The target is a DUF4240 domain-containing protein from Streptomyces sp. SID3343.

Target sequence (possibly one domain of the protein): MTWERFWQLVEVFGGEADTETCKRFEEACARLTEILSREPVGQIIGFGERLAEALHRLDRADFGTLPVLGMERPDGSPFPQSDDSFLYSRAAVVAAGRQAYESVFGHPERFVPFTALQCEELLYVHEEAFEQVAGTEWDRLTLYDYESCSNKDGWPKLSG

Starting minibinder: MTEQNRRREDRKAARVAQREFVEFLKSNPNITEAELEARIQEIIDKFPRMRDFFESFDVPGMKLPEKVREIIRVLERFA

Predicted structure:
Amino acid sequence: MTWERFWQLVEVFGGEADTETCKRFEEACARLTEILSREPVGQIIGFGERLAEALHRLDRADFGTLPVLGMERPDGSPFPQSDDSFLYSRAAVVAAGRQAYESVFGHPERFVPFTALQCEELLYVHEEAFEQVAGTEWDRLTLYDYESCSNKDGWPKLSG
Amino acid sequence: MTEQNRRREDRKAARVAQREFVEFLKSNPNITEAELEARIQEIIDKFPRMRDFFESFDVPGMKLPEKVREIIRVLERFA
């Protein structure tokens, strides 16, 4: 799977993310699963590898320590991103496409609107397509771990 | 089973538990503080990553009905 093909497939989300785009994530992910289920299994696995790498590269403290936009704790203090919330918000950046993804890299403030977006469904697209095509459960490692705080370079205070 | 598949299954199971917890809270408006804490601890025992999430609602002076409403509000937004 090339990066060009990966980003071309991601175009099913239609570009810029917002509240209405968030409501459409389920439909876009269902279309992407259908498209991938018609691909050779190696392309499905390759999509998973590209997605994991893209998510891993966004696993940085300057993104993950931002509060959730539009949410406050009951005492009025900022609501923190959980590990899973941060993962789903990183997936929303990927869903927003190549230009949004690259734009966020150099400008952590541009991640702020994505803290309010959750695209968990994108994590499962290649897994569901793989299970349909291969007839077996997805039980594979990706080269890059994408769980929050797993990227040591992105979390220097956690590095030992 | 790979570590990544284990995390995937854990994440899916946690989503189901969160939805069931929201329904439980809505169905039990007279829940006591002890009952709420016991149910939260059961979830944390199964899903240790949720400890920090639930602890974010431990605000001094917050009354039980307010805490329940805030938990529901947040979980419904992310569920």
């Amino acid at each position: 799977m090339t990066w060009e093909r990966f980003w071309q497939l991601v175009e099913v989300f239609g570009g810029e993310a917002d509240t209405e785009t968030c409501k459409r994530f389920e439909e876009a992910c269902a279309r992407l699963t259908e498209i991938l289920s018609r691909e050779p299994v190696g392309q499905i696995i390759g999509f998973g590898e590209r997605l994991a790498e893209a998510l891993h590269r966004l696993d940085r403290a300057d993104f993950g320590t931002l509060p959730v936009l539009g949410m406050e704790r009951p005492d009025g203090s900022p609501f923190p991103q959980s590990d899973d919330s941060f993962l789903y918000s990183r997936a929303a950046v990927v869903a927003a496409g190549r230009q949004a993804y690259e734009s966020v890299f150099g400008h952590p403030e541009r991640f702020v609107p994505f803290t309010a977006l959750q695209c968990e469904e994108l994590l499962y697209v290649h897994e569901e397509a793989f299970e349909q095509v291969a007839g077996t459960e997805w039980d594979r490692l990706t080269l890059y771990d994408y769980e929050s705080c797993s990227n040591k370079d992105g979390w220097p205070k956690l590095s030992g | 089973m790979t570590e990544q598949n284990r995390r995937r299954e854990d994440r899916k199971a946690a989503r189901v538990a969160q939805r069931e917890f929201v329904e439980f809270l809505k169905s039990n408006p007279n829940i006591t503080e002890a009952e709420l804490e016991a149910r939260i601890q059961e979830i944390i025992d199964k899903f240790p990553r949720m400890r920090d999430f639930f602890e974010s609602f431990d605000v001094p002076g917050m009354k039980l009905p307010e805490k329940v409403r805030e938990i529901i509000r947040v979980l419904e937004r992310f569920a």

All structures and binding effects here are computational predictions, not experimental measurements.

Q: What happens when the starting binder receives R7Y in helix 1 and F78L near its C-terminus?

A: Predicted affinity decreases, and the starting design remains the current lead. Binder Arg7 originally forms a salt bridge with target Asp145 and lies against Glu147, while Phe78 rests on target Val68, Met71 and Gln118. The variant cannot be placed reliably, so its contacts are unknown. Removing a positive charge beside acidic residues is a plausible cause.

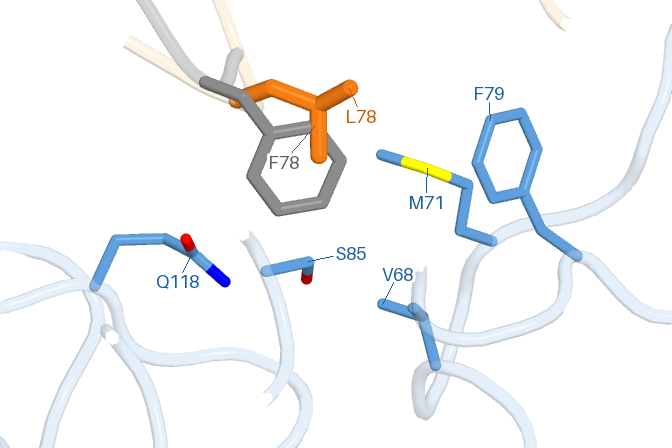
F78L near target Val68, Met71 and Gln118, with the old side chain gray, the new one orange and target residues blue. Dashes in these pictures mark polar contacts in a single prediction; only those that persist from model to model count as bonds in the text.

Q: Suppose F78L is paired with E9R, in helix 1?

A: Predicted affinity is essentially unchanged, and neither mutation is kept. Binder Glu9 has no stable partner, whereas Arg9 forms a salt bridge with target Glu137. Leu78 retains only Met71 of the phenylalanine's contacts. A gain may offset a loss, or both may matter little.

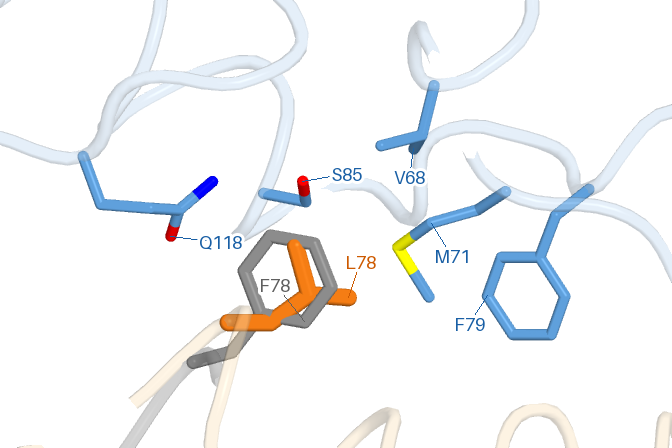
F78L beside target Val68, Met71, Phe79 and Gln118.

Q: How does the binder fare with A14R in helix 1 and S56N in helix 3?

A: Predicted affinity increases sharply, and this variant becomes the current lead. Binder Ala14 makes no lasting contact, but arginine reaches target Asp84 for a salt bridge and hydrogen-bonds to Tyr88. Binder Ser56 only grazes target Arg73; asparagine hydrogen-bonds to it and also lies against Phe79 and Pro80. Both longer side chains appear to fill unused space, though their contributions cannot be separated.

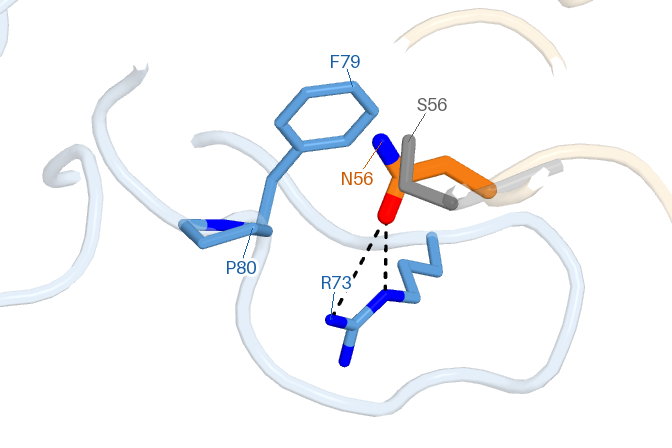
S56N with target Arg73, Phe79 and Pro80.

Q: What follows from R15L in helix 1 and R49F in helix 3?

A: There is a large decrease in predicted affinity, so the current lead stands. Binder Arg15 and Arg49 form salt bridges with target Glu120 and Asp84, respectively. Hydrophobic replacements cannot pair with these acids, which may explain why no dependable binding arrangement emerges.

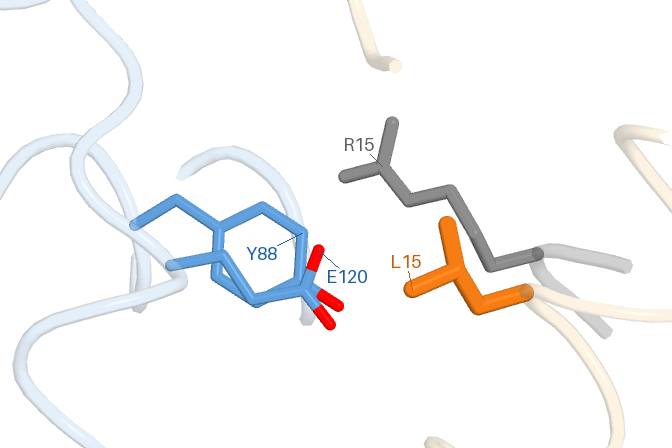
R15L near target Tyr88 and Glu120.

Q: What does N5S, early in helix 1, do on its own?

A: It increases predicted affinity and joins the current lead. Binder Asn5 both hydrogen-bonds to target Asp139 and presses against it, while serine keeps just the hydrogen bond. A smaller polar group may fit this loop more comfortably, although the contacts show no obvious gain.

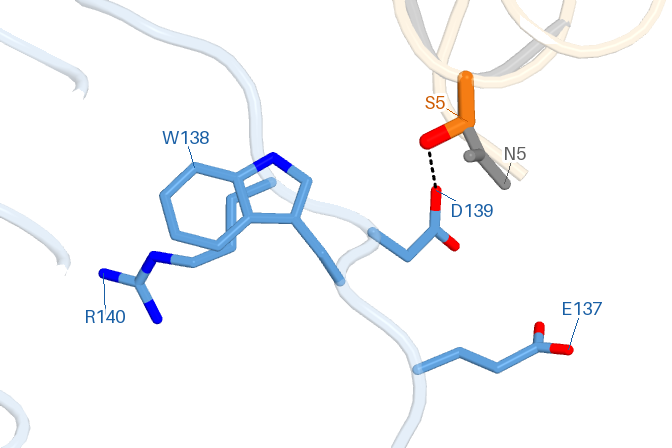
N5S beside target Trp138, Asp139 and Arg140.

Q: How do F53H and F57L, both in helix 3, affect binding?

A: Predicted affinity decreases, and both are discarded. Binder Phe53 sits on target Phe79, and Phe57 covers Pro74 and Phe79. His53 and Leu57 scarcely reach this loop, suggesting that its exposed rings prefer broad hydrophobic partners.

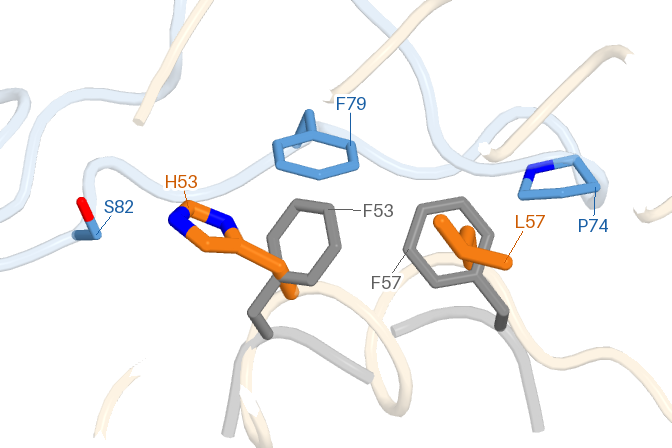
F57L and F53H with target Pro74, Phe79 and Ser82.

Q: And Q4E in helix 1 together with F57A?

A: This pair lowers predicted affinity and is not retained. Binder Gln4 hydrogen-bonds to both the side chain and backbone of target Thr142. Glutamate, lacking the amide's hydrogen donor, loses the backbone bond. Ala57 gives up Phe79 and only brushes Pro74. Other contacts shift too, so either mutation could be responsible.

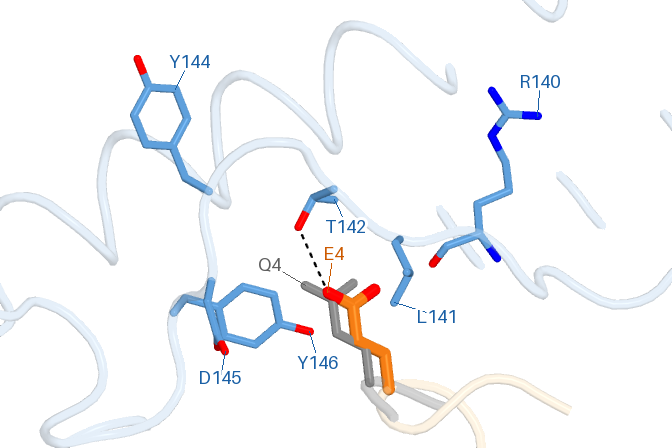
Q4E with target Leu141, Thr142 and Asp145.

Q: What is the effect of F78R alone?

A: Predicted affinity holds steady, and the current lead keeps Phe78. That ring now touches target Met71, Phe79, Ser85 and Gln118. Arginine retains Gln118 and adds a salt bridge to Glu121, apparently exchanging hydrophobic contact for a charge pair of similar value.

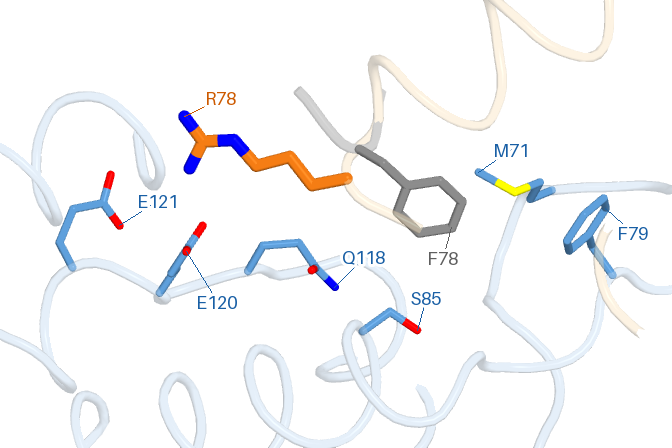
F78R among target Met71, Phe79, Gln118 and Glu121.

Q: Where does Q4N lead when combined with V59L, in the loop after helix 3?

A: Predicted affinity decreases, leaving the current lead in place. Binder Asn4 bonds to the backbone of target Arg140, abandoning Leu141 and Thr142. Leu59 touches target Pro74 and Asp75 just as valine does. The shorter reach at position 4 is a plausible cause, but it is not tested alone.

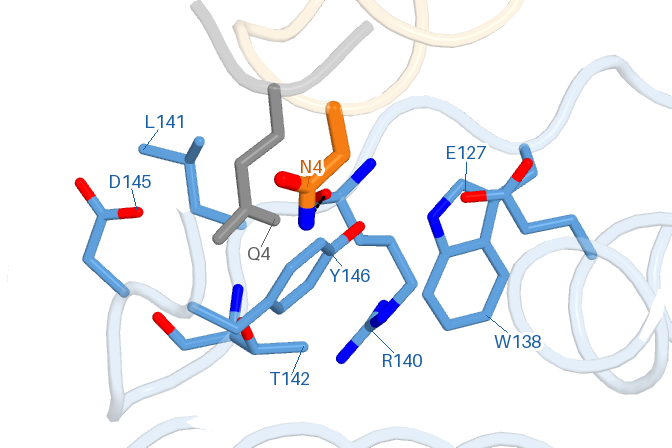
Q4N near target Arg140, Leu141 and Thr142.

Q: What comes of R7F with F53Y?

A: Predicted affinity falls steeply, and the variant is dropped. Binder Phe7 still lies against target Glu147 but cannot form arginine's salt bridge. Tyr53 keeps target Phe79 and adds Ser82, while binder Thr2 lets go of target Asp139. Together with the R7Y variant, this suggests that position 7 needs its charge, although both variants carry another mutation.

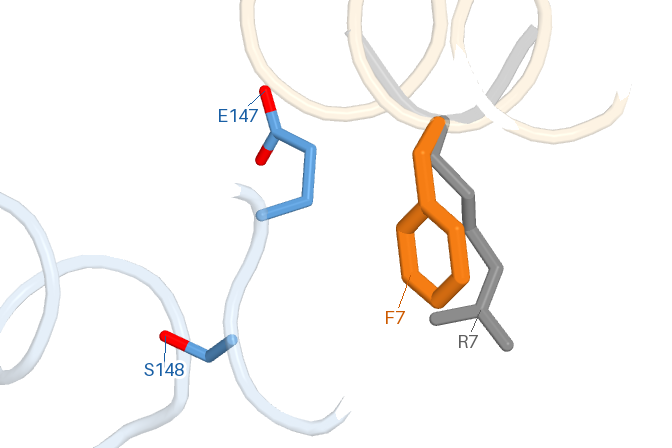
R7F near target Glu147 and Ser148, with the old binder overlaid on the new pose.

Q: How about T2S, at the N-terminus, and R14K?

A: Little changes in predicted affinity, and neither is adopted. Binder Ser2 preserves threonine's backbone hydrogen bond to target Asp139 but loses the side-chain bond. Lys14 keeps the Asp84 salt bridge without bonding to Tyr88. The retained interactions may be the ones that matter most.

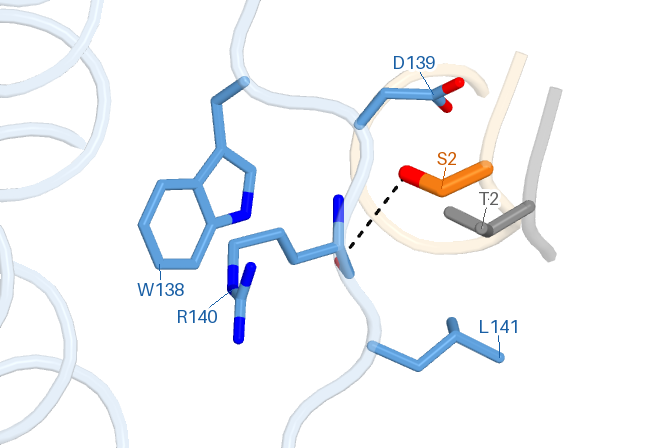
T2S beside target Asp139, Arg140 and Leu141.

Q: What results from S5M plus V74W, in helix 4?

A: A decrease in predicted affinity rules this variant out. Binder Met5 touches target Leu141 in place of serine's hydrogen bond to Asp139, and binder Thr2 also loses Asp139. Trp74 contacts target Met71 and Phe79, as valine already does. The added bulk seems to offer little in return for the lost polar contacts.

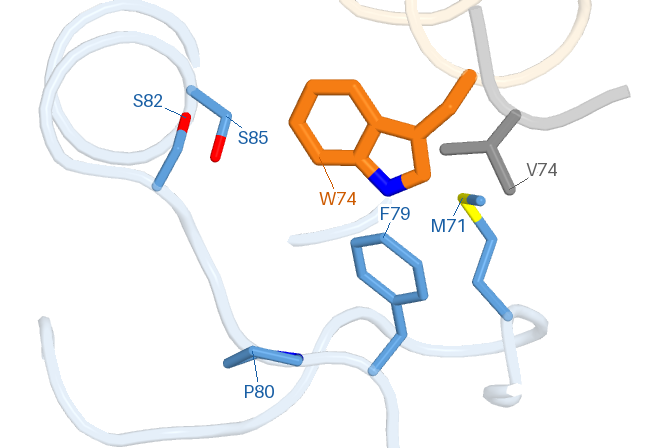
V74W with target Met71, Phe79 and Pro80.

Q: What if R8A, in helix 1, accompanies R49F?

A: Predicted affinity decreases, so both arginines stay. Binder Arg8 lies along target Tyr124, forms a salt bridge with Glu127 and hydrogen-bonds to the Trp138 backbone; alanine is too short and nonpolar for these roles. Phe49 forfeits salt bridges to target Asp83 and Asp84. Either loss could account for the result.

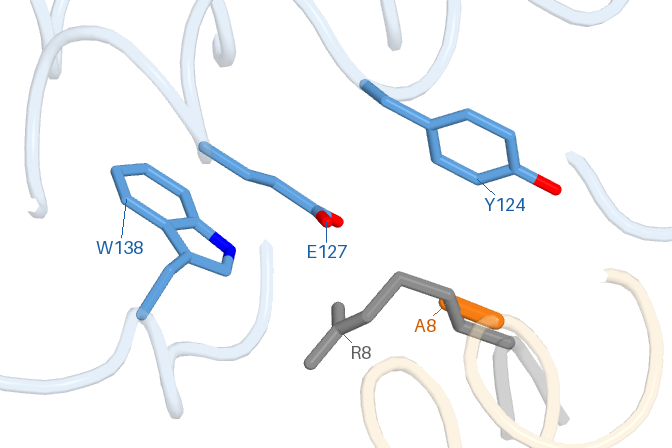
R8A with target Tyr124, Glu127 and Trp138.

Q: How does M62L, in the loop before helix 4, combine with F78L?

A: Predicted affinity increases, making this the current lead. Binder Leu62 rests on target Pro74, as methionine does. Leu78 keeps target Met71 and Phe79 and trades Ser85 and Gln118 for Val68, a more uniformly hydrophobic setting. Since F78L brings no net gain alongside E9R, the benefit may depend on M62L or on the mutations accepted since.

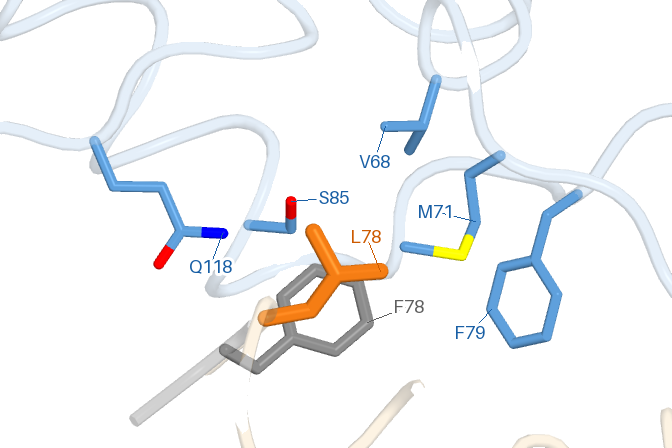
F78L among target Val68, Met71 and Phe79.

Q: What do L62V and E70V, the latter in helix 4, do together?

A: They greatly decrease predicted affinity and are rejected. Binder Leu62 and Glu70 both lean on target Pro74. Neither valine holds a contact, and the binder adopts a different pose. These short, branched side chains probably cannot reach the proline.

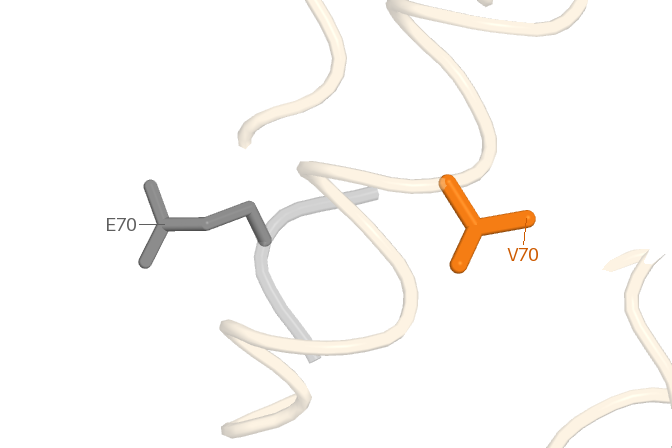
E70V, with the old binder overlaid on the new pose and no target residue close enough to draw.

Q: What about R73M and R77M in the binder's helix 4?

A: Predicted affinity stays about level, and the current lead is unchanged. Binder Met73 loses arginine's hydrogen bond to the backbone of target Glu72, while Met77 preserves contact with target Met71. These charges appear dispensable. Binder Thr2 also releases target Asp139, so that loss need not be costly.

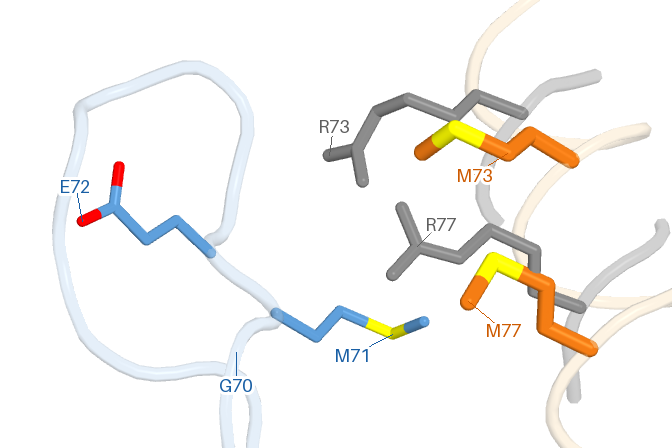
R77M and R73M near target Gly70, Met71 and Glu72.

Q: What does E3K, at the start of helix 1, change?

A: Predicted affinity is much the same, and the mutation is not kept. Glutamate and lysine alike merely skim target Leu141, so the charge at this binder position probably matters little.

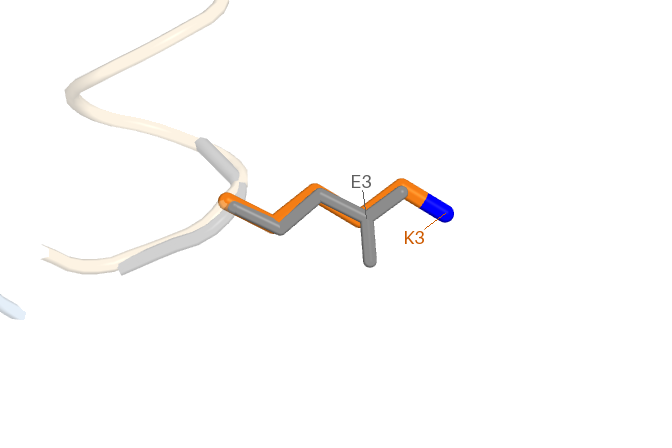
E3K, with no target residue close enough to draw.

The best design carries N5S, A14R, S56N, M62L and F78L. It has a confidently modelled interface and far higher predicted affinity than the start.

Final sequence: MTEQSRRREDRKARRVAQREFVEFLKSNPNITEAELEARIQEIIDKFPRMRDFFENFDVPGLKLPEKVREIIRVLERLA

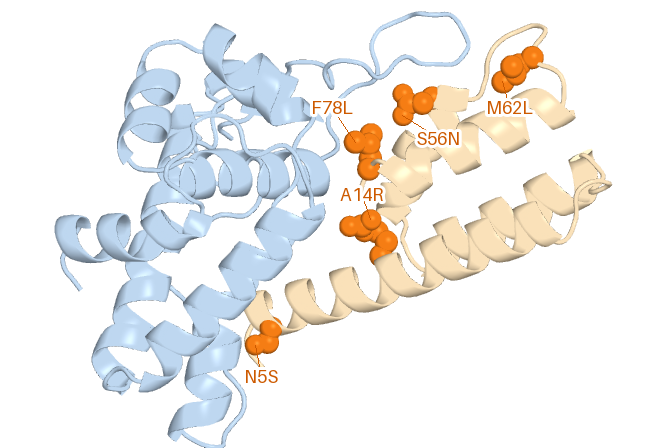
The final complex, with the target pale blue, the binder pale orange and side chains that differ from the start as orange spheres.

The predictions favor a positively charged helix 1 facing the target's acids: binder Arg7 at Asp145 and Glu147, Arg8 at Glu127, Arg11 at Asp84 and Glu147, arginine or lysine 14 at Asp84, and Arg15 at Glu120. Nearby, they favor neutral hydrogen-bonding side chains, with binder Gln4 reaching target Thr142 and a small Ser5 at Asp139.

The target loop bearing Met71, Pro74 and Phe79 is predicted to prefer mostly hydrophobic cover from binder Phe53, Phe57, Val59, Leu62, Val74 and Leu78, with Asn56 bonding to target Arg73. Binder positions 2, 3, 73, 77 and 78 look more tolerant. Judging largely from paired mutations, the changes to avoid are uncharged replacements for binder arginines 7, 8, 15 and 49, altering Gln4, adding bulk at positions 5 and 74, and shortening the side chains that reach target Pro74 and Phe79.